Client: Here is my target, a ribonuclease P protein component: MSDFSFDRSRRLLKKIEFDRVFARRRSAGDGMLILYACENNLPHSRIGLVVSRKAGNAVIRNRWKRCLREAFRLAQQQLPLGLDLVALPRAGATPTMPRVQQSLRSLSDRLARQLS

And here is the starting minibinder, 71 residues long: MTLTFEEAVEEILRIGKEIFDFDESEAREIVEKVGLERVNEAIKYIFENGGTMFSAIITIVELYDEIMEKE

In silico complex, binder last:
């Protein structure tokens, strides 16, 4: 199966899906991201992104989105299964692939332990 | 149901501080730029479609971002 065929099934698209994650009240943060998580009933994890102008101009916001999507794609075989995640950049953080990847993995591992 | 200007600022600040790192002046600017009528319209729409205040505030911030992106 190609990675492209799973991108849309691995994304949170609707506002109600984001609301379910926020209502779970489980979050973790570092200097790069705040990450929220909620259990789902799927055989895989999904990610939603909330990137406002507070994260930067349009160029920076697009870089955040690309970095977060790529970090999730690379890590999804290693992420805890059955979690819906919402990722939000911290104000002032600079999106680089190594830092975003490290942050996403570290925070998701912490959240998986909290939800177990 | 229908928020006053100051209530809208408070709601946006309460949620936006947590998820967007907003302060009070930023929350107030969002209400000023989007407009109180549109803020309340967005809240009403989201709740009518089964959403919560989180979704409503995210939607309001998206409207603000769109306004600020225009030339």
């Amino acid at each position: 199966m190609s990675d492209f065929s799973f991108d849309r099934s691995r994304r949170l698209l609707k506002k109600i899906e984001f609301d379910r994650v926020f209502a779970r009240r489980r979050s973790a943060g570092d200097g790069m991201l705040i990450l929220y998580a909620c259990e789902n009933n799927l055989p895989h994890s999904r990610i939603g992104l909330v990137v406002s102008r507070k994260a930067g101009n349009a160029v920076i916001r697009n870089r955040w989105k690309r970095c977060l999507r790529e970090a999730f794609r690379l890590a999804q075989q290693q992420l805890p299964l059955g979690l819906d995640l919402v990722a939000l950049p911290r104000a002032g953080a600079t999106p680089t692939m190594p830092r975003v990847q490290q942050s996403l993995r570290s925070l998701s591992d912490r959240l998986a332990r909290q939800l177990s | 149901m229908t928020l006053t200007f100051e209530e809208a600022v408070e709601e946006i600040l309460r949620i936006g501080k947590e998820i967007f790192d907003f302060d009070e002046s930023e929350a107030r600017e969002i209400v000023e730029k989007v407009g109180l009528e549109r803020v309340n319209e967005a809240i009403k729409y989201i709740f009518e479609n089964g959403g919560t205040m989180f979704s409503a505030i995210i939607t309001i911030v998206e409207l603000y971002d769109e306004i600020m992106e225009k030339e």

Where do the two meet?

Consultant: The site has a hydrophobic patch, formed by target F22, Y36, V50 and L88, which faces the binder's first and fourth helices. Around it lie the target's acidic D19 and basic K15, R53, K54, R61 and R90. All structures and outcomes here are predictions, with no experiment behind them.

Client: Binder V61, in helix 4, only grazes target S52. Does V to L at position 61 improve complementarity at the interface?

Consultant: No, predicted binding worsens, so the starting sequence remains the working design. The variant has no reliable placement on the target, so I can only suggest that the longer leucine lacks room.

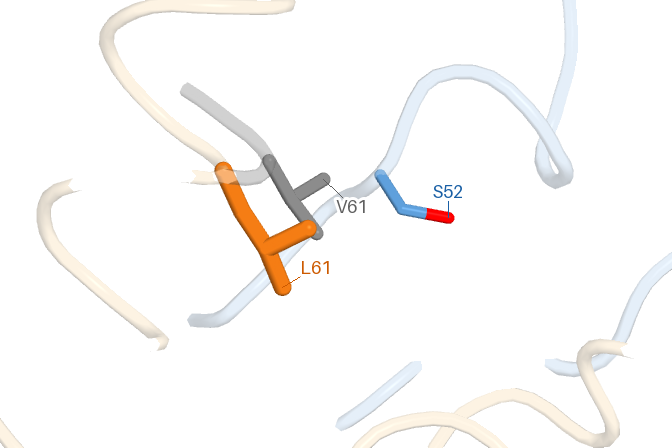
V to L at position 61 beside target S52, with the old side chain gray, the new one orange and target residues blue. The close-ups each come from a single predicted structure, whose polar contacts are dashed; the text follows the consensus of the predictions, so the two can differ.

Client: In the same helix, I58 rests against target K15 and F22. Tell me whether I to K at position 58 leaves binding better or worse.

Consultant: Worse, by prediction, and the bound arrangement is uncertain. Lysine probably gives up a hydrophobic contact while bringing a positive charge close to target K15.

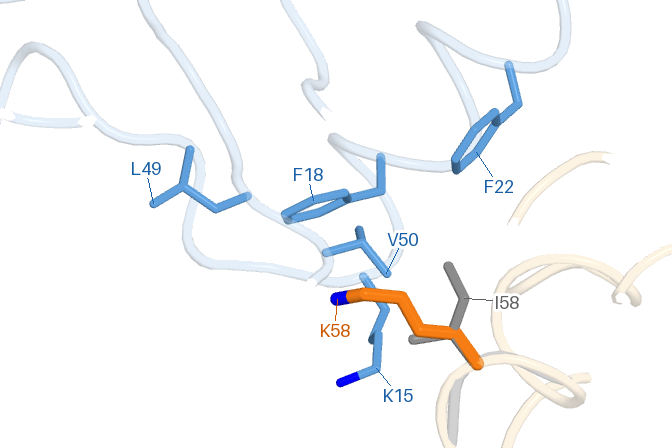
I to K at position 58, laid onto the earlier pose, with target K15, F18, F22, L49 and V50.

Client: Binder loop residue T52 hydrogen bonds to target D19 through both backbone and side chain, and M68 in helix 4 lies against target R53. Would T to K at position 52 with M to E at position 68 compromise the hold?

Consultant: Yes, it is expected to, and no dependable pose emerges. Both new charges look complementary to the target, but perhaps they cannot replace a short hydrogen bond and close packing. This design alone cannot divide the blame.

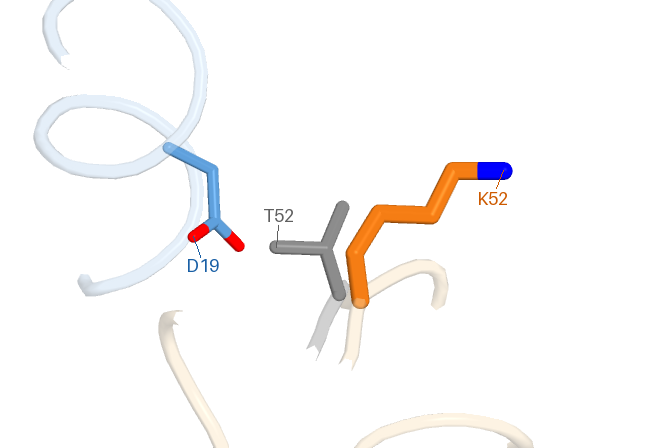
T to K at position 52, laid onto the earlier pose, with target D19.

Client: F20, in binder helix 1, sits against target V50 and S52. Does F to W at position 20 leave binding intact?

Consultant: No, it impairs predicted binding. The new contacts are uncertain, but tryptophan's double ring may be too bulky for a spot that accommodates phenylalanine.

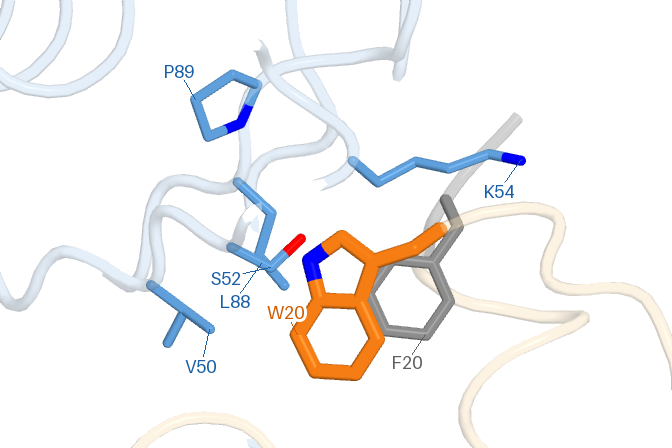
F to W at position 20 among target V50, S52, K54, L88 and P89.

Client: T59, in helix 4, just brushes target K15. We are deciding what to keep, so should T to S at position 59 bind worse than the working design?

Consultant: Yes, it is predicted to be worse, with no trustworthy pose. So faint a contact hardly explains that. The lost methyl group might help the binder's own packing.

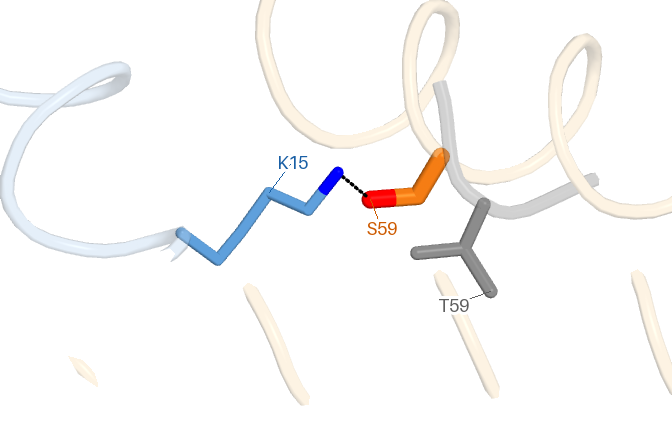
T to S at position 59 near target K15.

Client: Binder G51 is in a loop, at the edge of contact with target D19. Is binding gained or reduced with G to Y at position 51?

Consultant: Reduced, in the prediction, and the binder's placement is unclear. Glycine allows backbone angles that other residues resist, so tyrosine may distort the loop that presents binder T52.

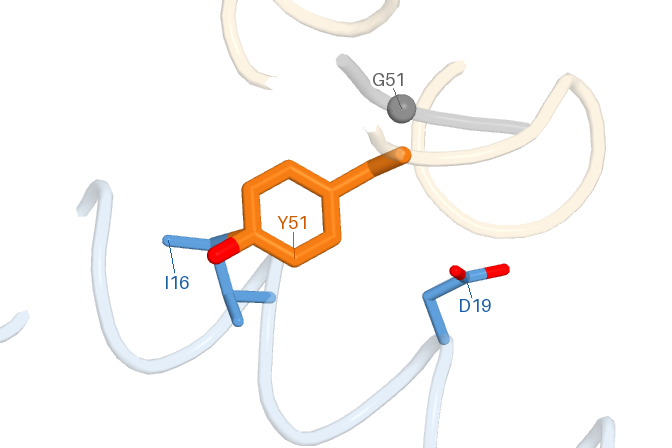
G to Y at position 51 near target I16 and D19.

Client: Back to binder M68, which leans on target R53. Does M to E at position 68 improve complementarity on its own?

Consultant: No, computed binding worsens even with binder T52 kept, and the pose is unresolved. Methionine's flexible, nonpolar chain may suit the flank of that arginine better than another acid does, with binder D65 and E69 already close by.

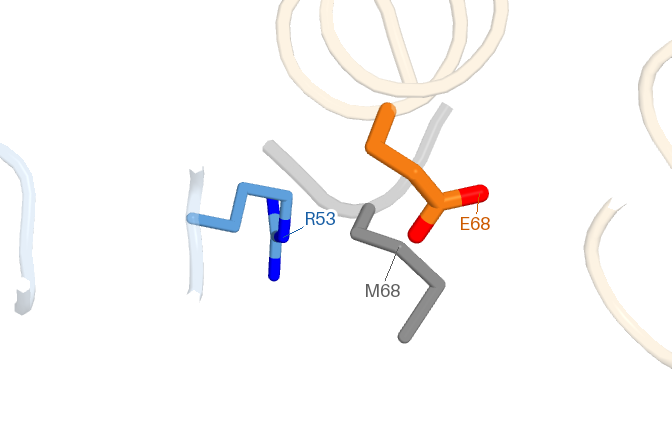
M to E at position 68 beside target R53.

Client: Its neighbor E69 forms salt bridges with target R53 and R61. Tell me whether E to A at position 69 makes binding better or worse.

Consultant: Worse, as modelled, so the working design is still the starting one. There is no firm pose to inspect, but alanine cannot form either salt bridge, which is the likely cost.

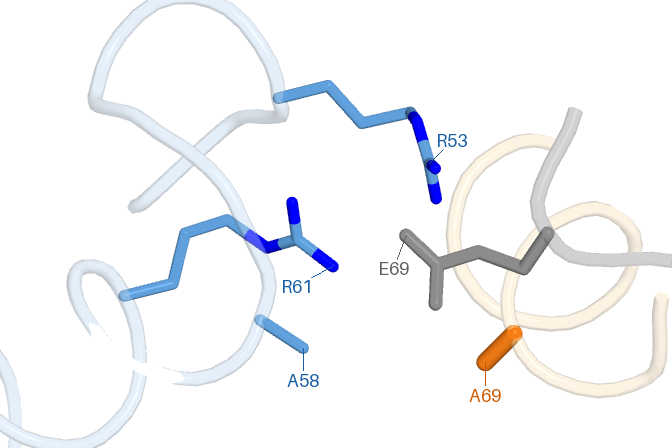
E to A at position 69 with target R53, A58 and R61.

Client: In helix 1, binder E18 lightly touches target I34 and Y36, while binder F20 meets target V50 and S52. Would E to V at position 18 with F to Y at position 20 compromise the hold?

Consultant: Yes, the predicted hold weakens, and the new contacts cannot be read reliably. Valine is a poorer helix former, and tyrosine's hydroxyl may be unwelcome near target V50. Either mutation could be responsible.

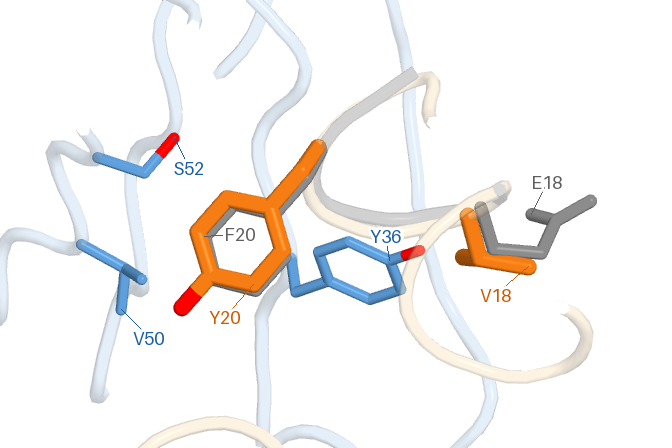
F to Y at position 20 and E to V at position 18, laid onto the earlier pose, with target Y36, V50 and S52.

Client: Binder F54, in helix 4, presses against target F22. Does F to Y at position 54 leave binding intact?

Consultant: Yes, and predicted binding improves greatly, making this the working design. Y54 keeps the contact with target F22, while binder I58 now reaches target V50 and binder E69 settles against target R53. The hydroxyl may suit the polar rim of the patch and help seat the helix, though it shows no hydrogen bond to the target that would explain so large a gain.

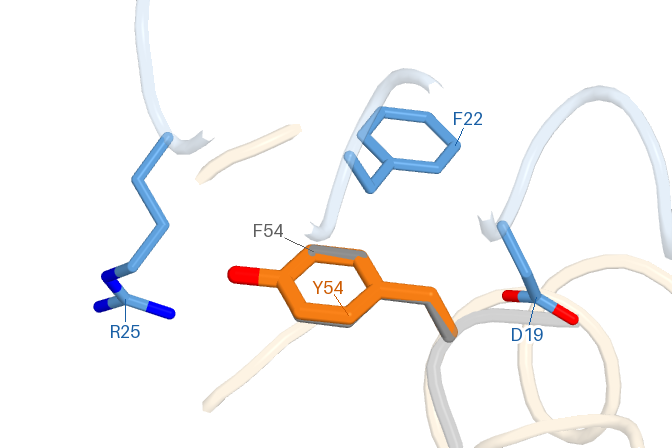
F to Y at position 54, the old binder laid onto the new pose, with target D19, F22 and R25.

Client: Further along helix 4, D65 lies against target R53 and hydrogen bonds to its backbone. Should the design with D to E at position 65 bind worse than our new working design?

Consultant: Yes, far worse by prediction, with no settled pose. The charge is the same, so the extra methylene probably carries the carboxylate past the spot where it can meet the backbone.

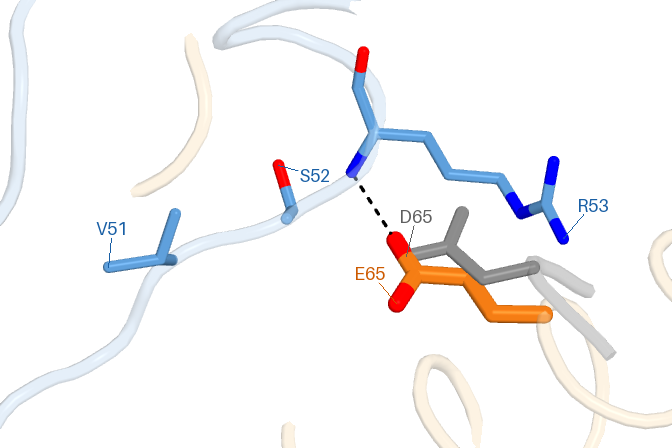
D to E at position 65 with target V51, S52 and R53.

Client: Take that same aspartate, with its bond to target R53. Is binding gained or reduced with D to L at position 65?

Consultant: Sharply reduced, as computed, so D65 stays. The placement is again uncertain. Leucine branches much as aspartate does but cannot hydrogen bond through its side chain, which suggests that this position needs polarity as well as a short reach.

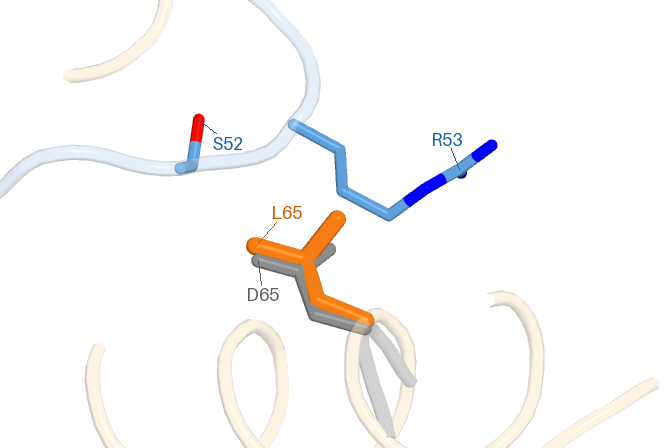
D to L at position 65, laid onto the earlier pose, with target S52 and R53.

Client: In the working design, E18 hydrogen bonds to target Y36, and Y45 in helix 3 contacts target L12. Does E to S at position 18 with Y to K at position 45 improve complementarity?

Consultant: No, predicted binding is about the same, and neither mutation is carried forward. S18 only skims target I34 and Y36, and K45 has no lasting contact with the target. Both old contacts seem dispensable, unless the two mutations offset each other.

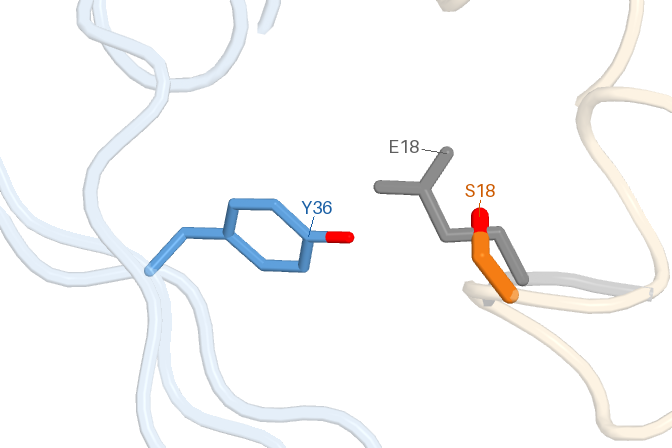
E to S at position 18 beside target Y36.

Client: Binder I19, in helix 1, nestles against target Y36 and L88. Tell me whether I to L at position 19 leaves binding better or worse.

Consultant: Better, in the prediction, so L19 joins Y54 in the working design. Leucine keeps both contacts and adds target F22, while binder E18 now rests against target Y36. Moving the branch point one carbon outward probably lets the same volume cover more of the hydrophobic patch.

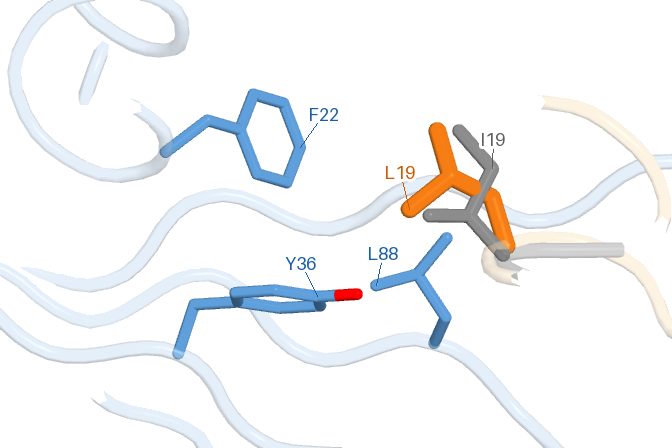
I to L at position 19 with target F22, Y36 and L88.

Client: Binder F20 still meets target V50 and S52, and binder T52 still hydrogen bonds to target D19. Would F to Y at position 20 with T to K at position 52 compromise the hold?

Consultant: Yes, the modelled hold suffers badly. The binder shifts, Y20 keeps only a glancing touch on target S52, and K52 finds no steady partner. Binder D21 loses its backbone hydrogen bond to target K54 and its salt bridge to target R90, and binder E18 loses its packing with target Y36. Two anchors appear to be disturbed at once, though neither mutation is seen alone.

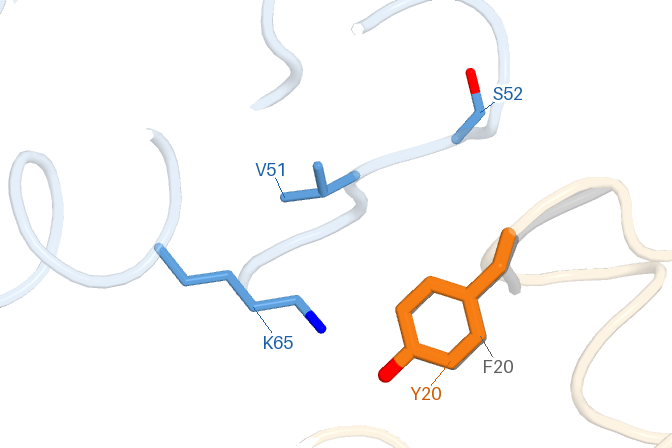
F to Y at position 20, the old binder laid onto the new pose, with target V51, S52 and K65.

Client: Binder Y54 contacts target F22, and binder D65 holds the backbone of target R53. Does Y to V at position 54 with D to N at position 65 leave binding intact?

Consultant: No, it severely impairs predicted binding. V54 still touches target F22, but N65 bonds to the backbone of target V51 instead. Binder F22 and V61 gain contact with target S52, and binder Y64 with target R53. Meanwhile binder D21 loses its salt bridge to target R90 and its hydrogen bond to target A91, and binder E18 no longer rests on target Y36. The new contacts apparently cannot compensate, and either mutation may be at fault.

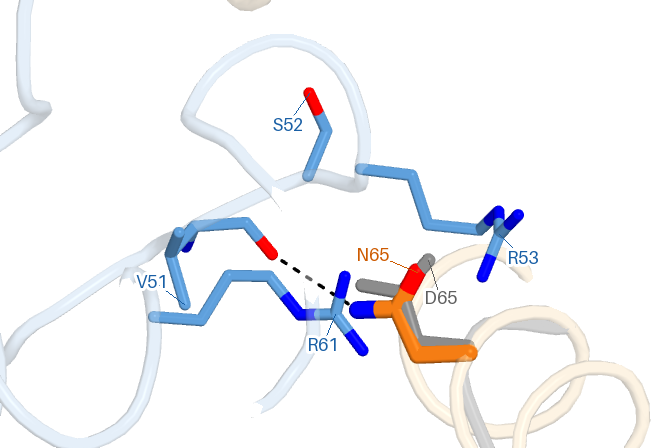
D to N at position 65, the old binder laid onto the new pose, with target V51, S52, R53 and R61.

Client: Suppose only that tyrosine against target F22 changes. In deciding what to keep, should we expect Y to M at position 54 to bind worse?

Consultant: Yes, it is predicted to be worse than the working design. M54 still reaches target F22, but packing is lost between binder E18 and target Y36, and between binder E69 and target R53. A flexible chain may seat the binder less precisely than tyrosine's rigid, polar-tipped ring.

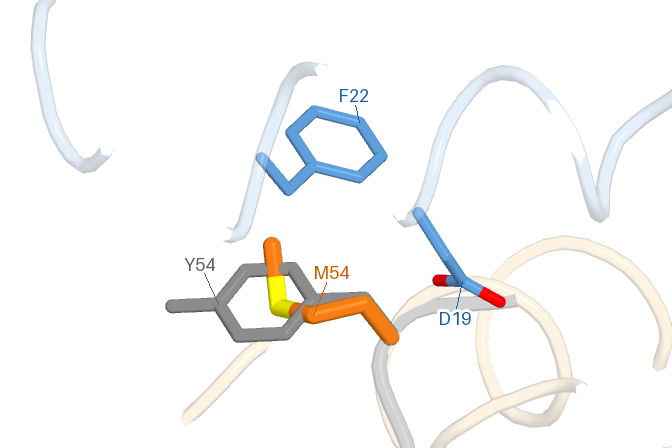
Y to M at position 54 with target D19 and F22.

Client: Binder Y45 now has no persistent target contact, while binder E69 lies against target R53 and forms salt bridges with it and target R61. Is binding gained or reduced with Y to R at position 45 and E to D at position 69?

Consultant: Gained, by prediction, and both mutations enter the working design. D69 keeps both salt bridges, and R45 has no regular partner on the target. Some packing is lost, including binder E18 with target Y36 and binder I58 with target K15, so the contacts do not explain the gain. The shorter acid might hold the arginines with less flexibility, or R45 might help the binder's own surface, but neither can be credited alone.

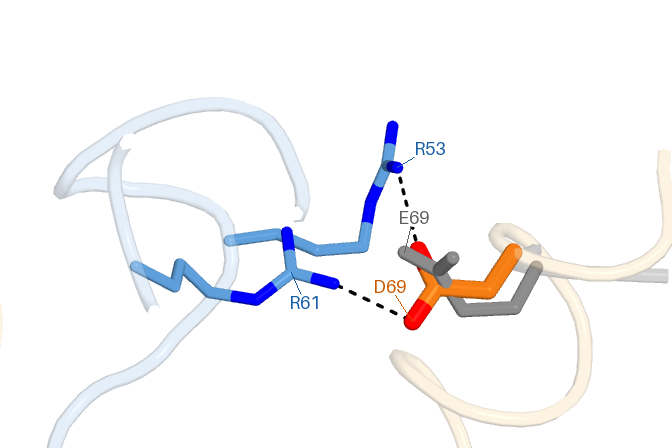
E to D at position 69 with target R53 and R61.

Client: Which design comes out best overall?

Consultant: The one carrying L19, R45, Y54 and D69, which has a confidently modelled interface and is predicted to bind far better than the start: MTLTFEEAVEEILRIGKELFDFDESEAREIVEKVGLERVNEAIKRIFENGGTMYSAIITIVELYDEIMDKE

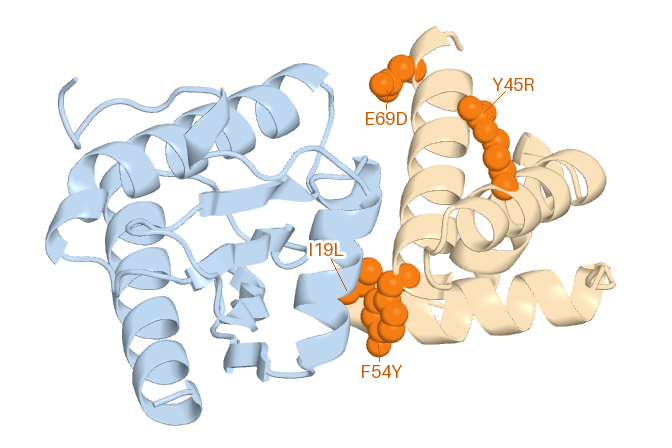
The whole final complex, with the target pale blue, the binder pale orange and side chains that differ from the start as orange spheres.

Client: So what does this target want from a binder?

Consultant: The predictions favor closely fitted hydrophobic side chains over target F22, Y36, V50 and L88: leucine at binder position 19, phenylalanine at 20, isoleucine at 58 and, with the largest gain, tyrosine at 54. Around them, they favor short polar groups, with binder T52 and S55 on target D19, binder D21 on target K54, R90 and A91, and binder D65 on the backbone of target R53. Binder acids at 26, 62 and 69 pair with the target's basic rim, and methionine at 68 lies along target R53. Binder positions 18 and 45 look more tolerant.

They disfavor extra bulk at binder positions 20, 51 and 61, lysine at 58, serine at 59, glutamate at 68, methionine in place of tyrosine at 54, and removing the acid at 69. They argue especially against replacing the aspartate at 65, where even glutamate carries a large predicted cost.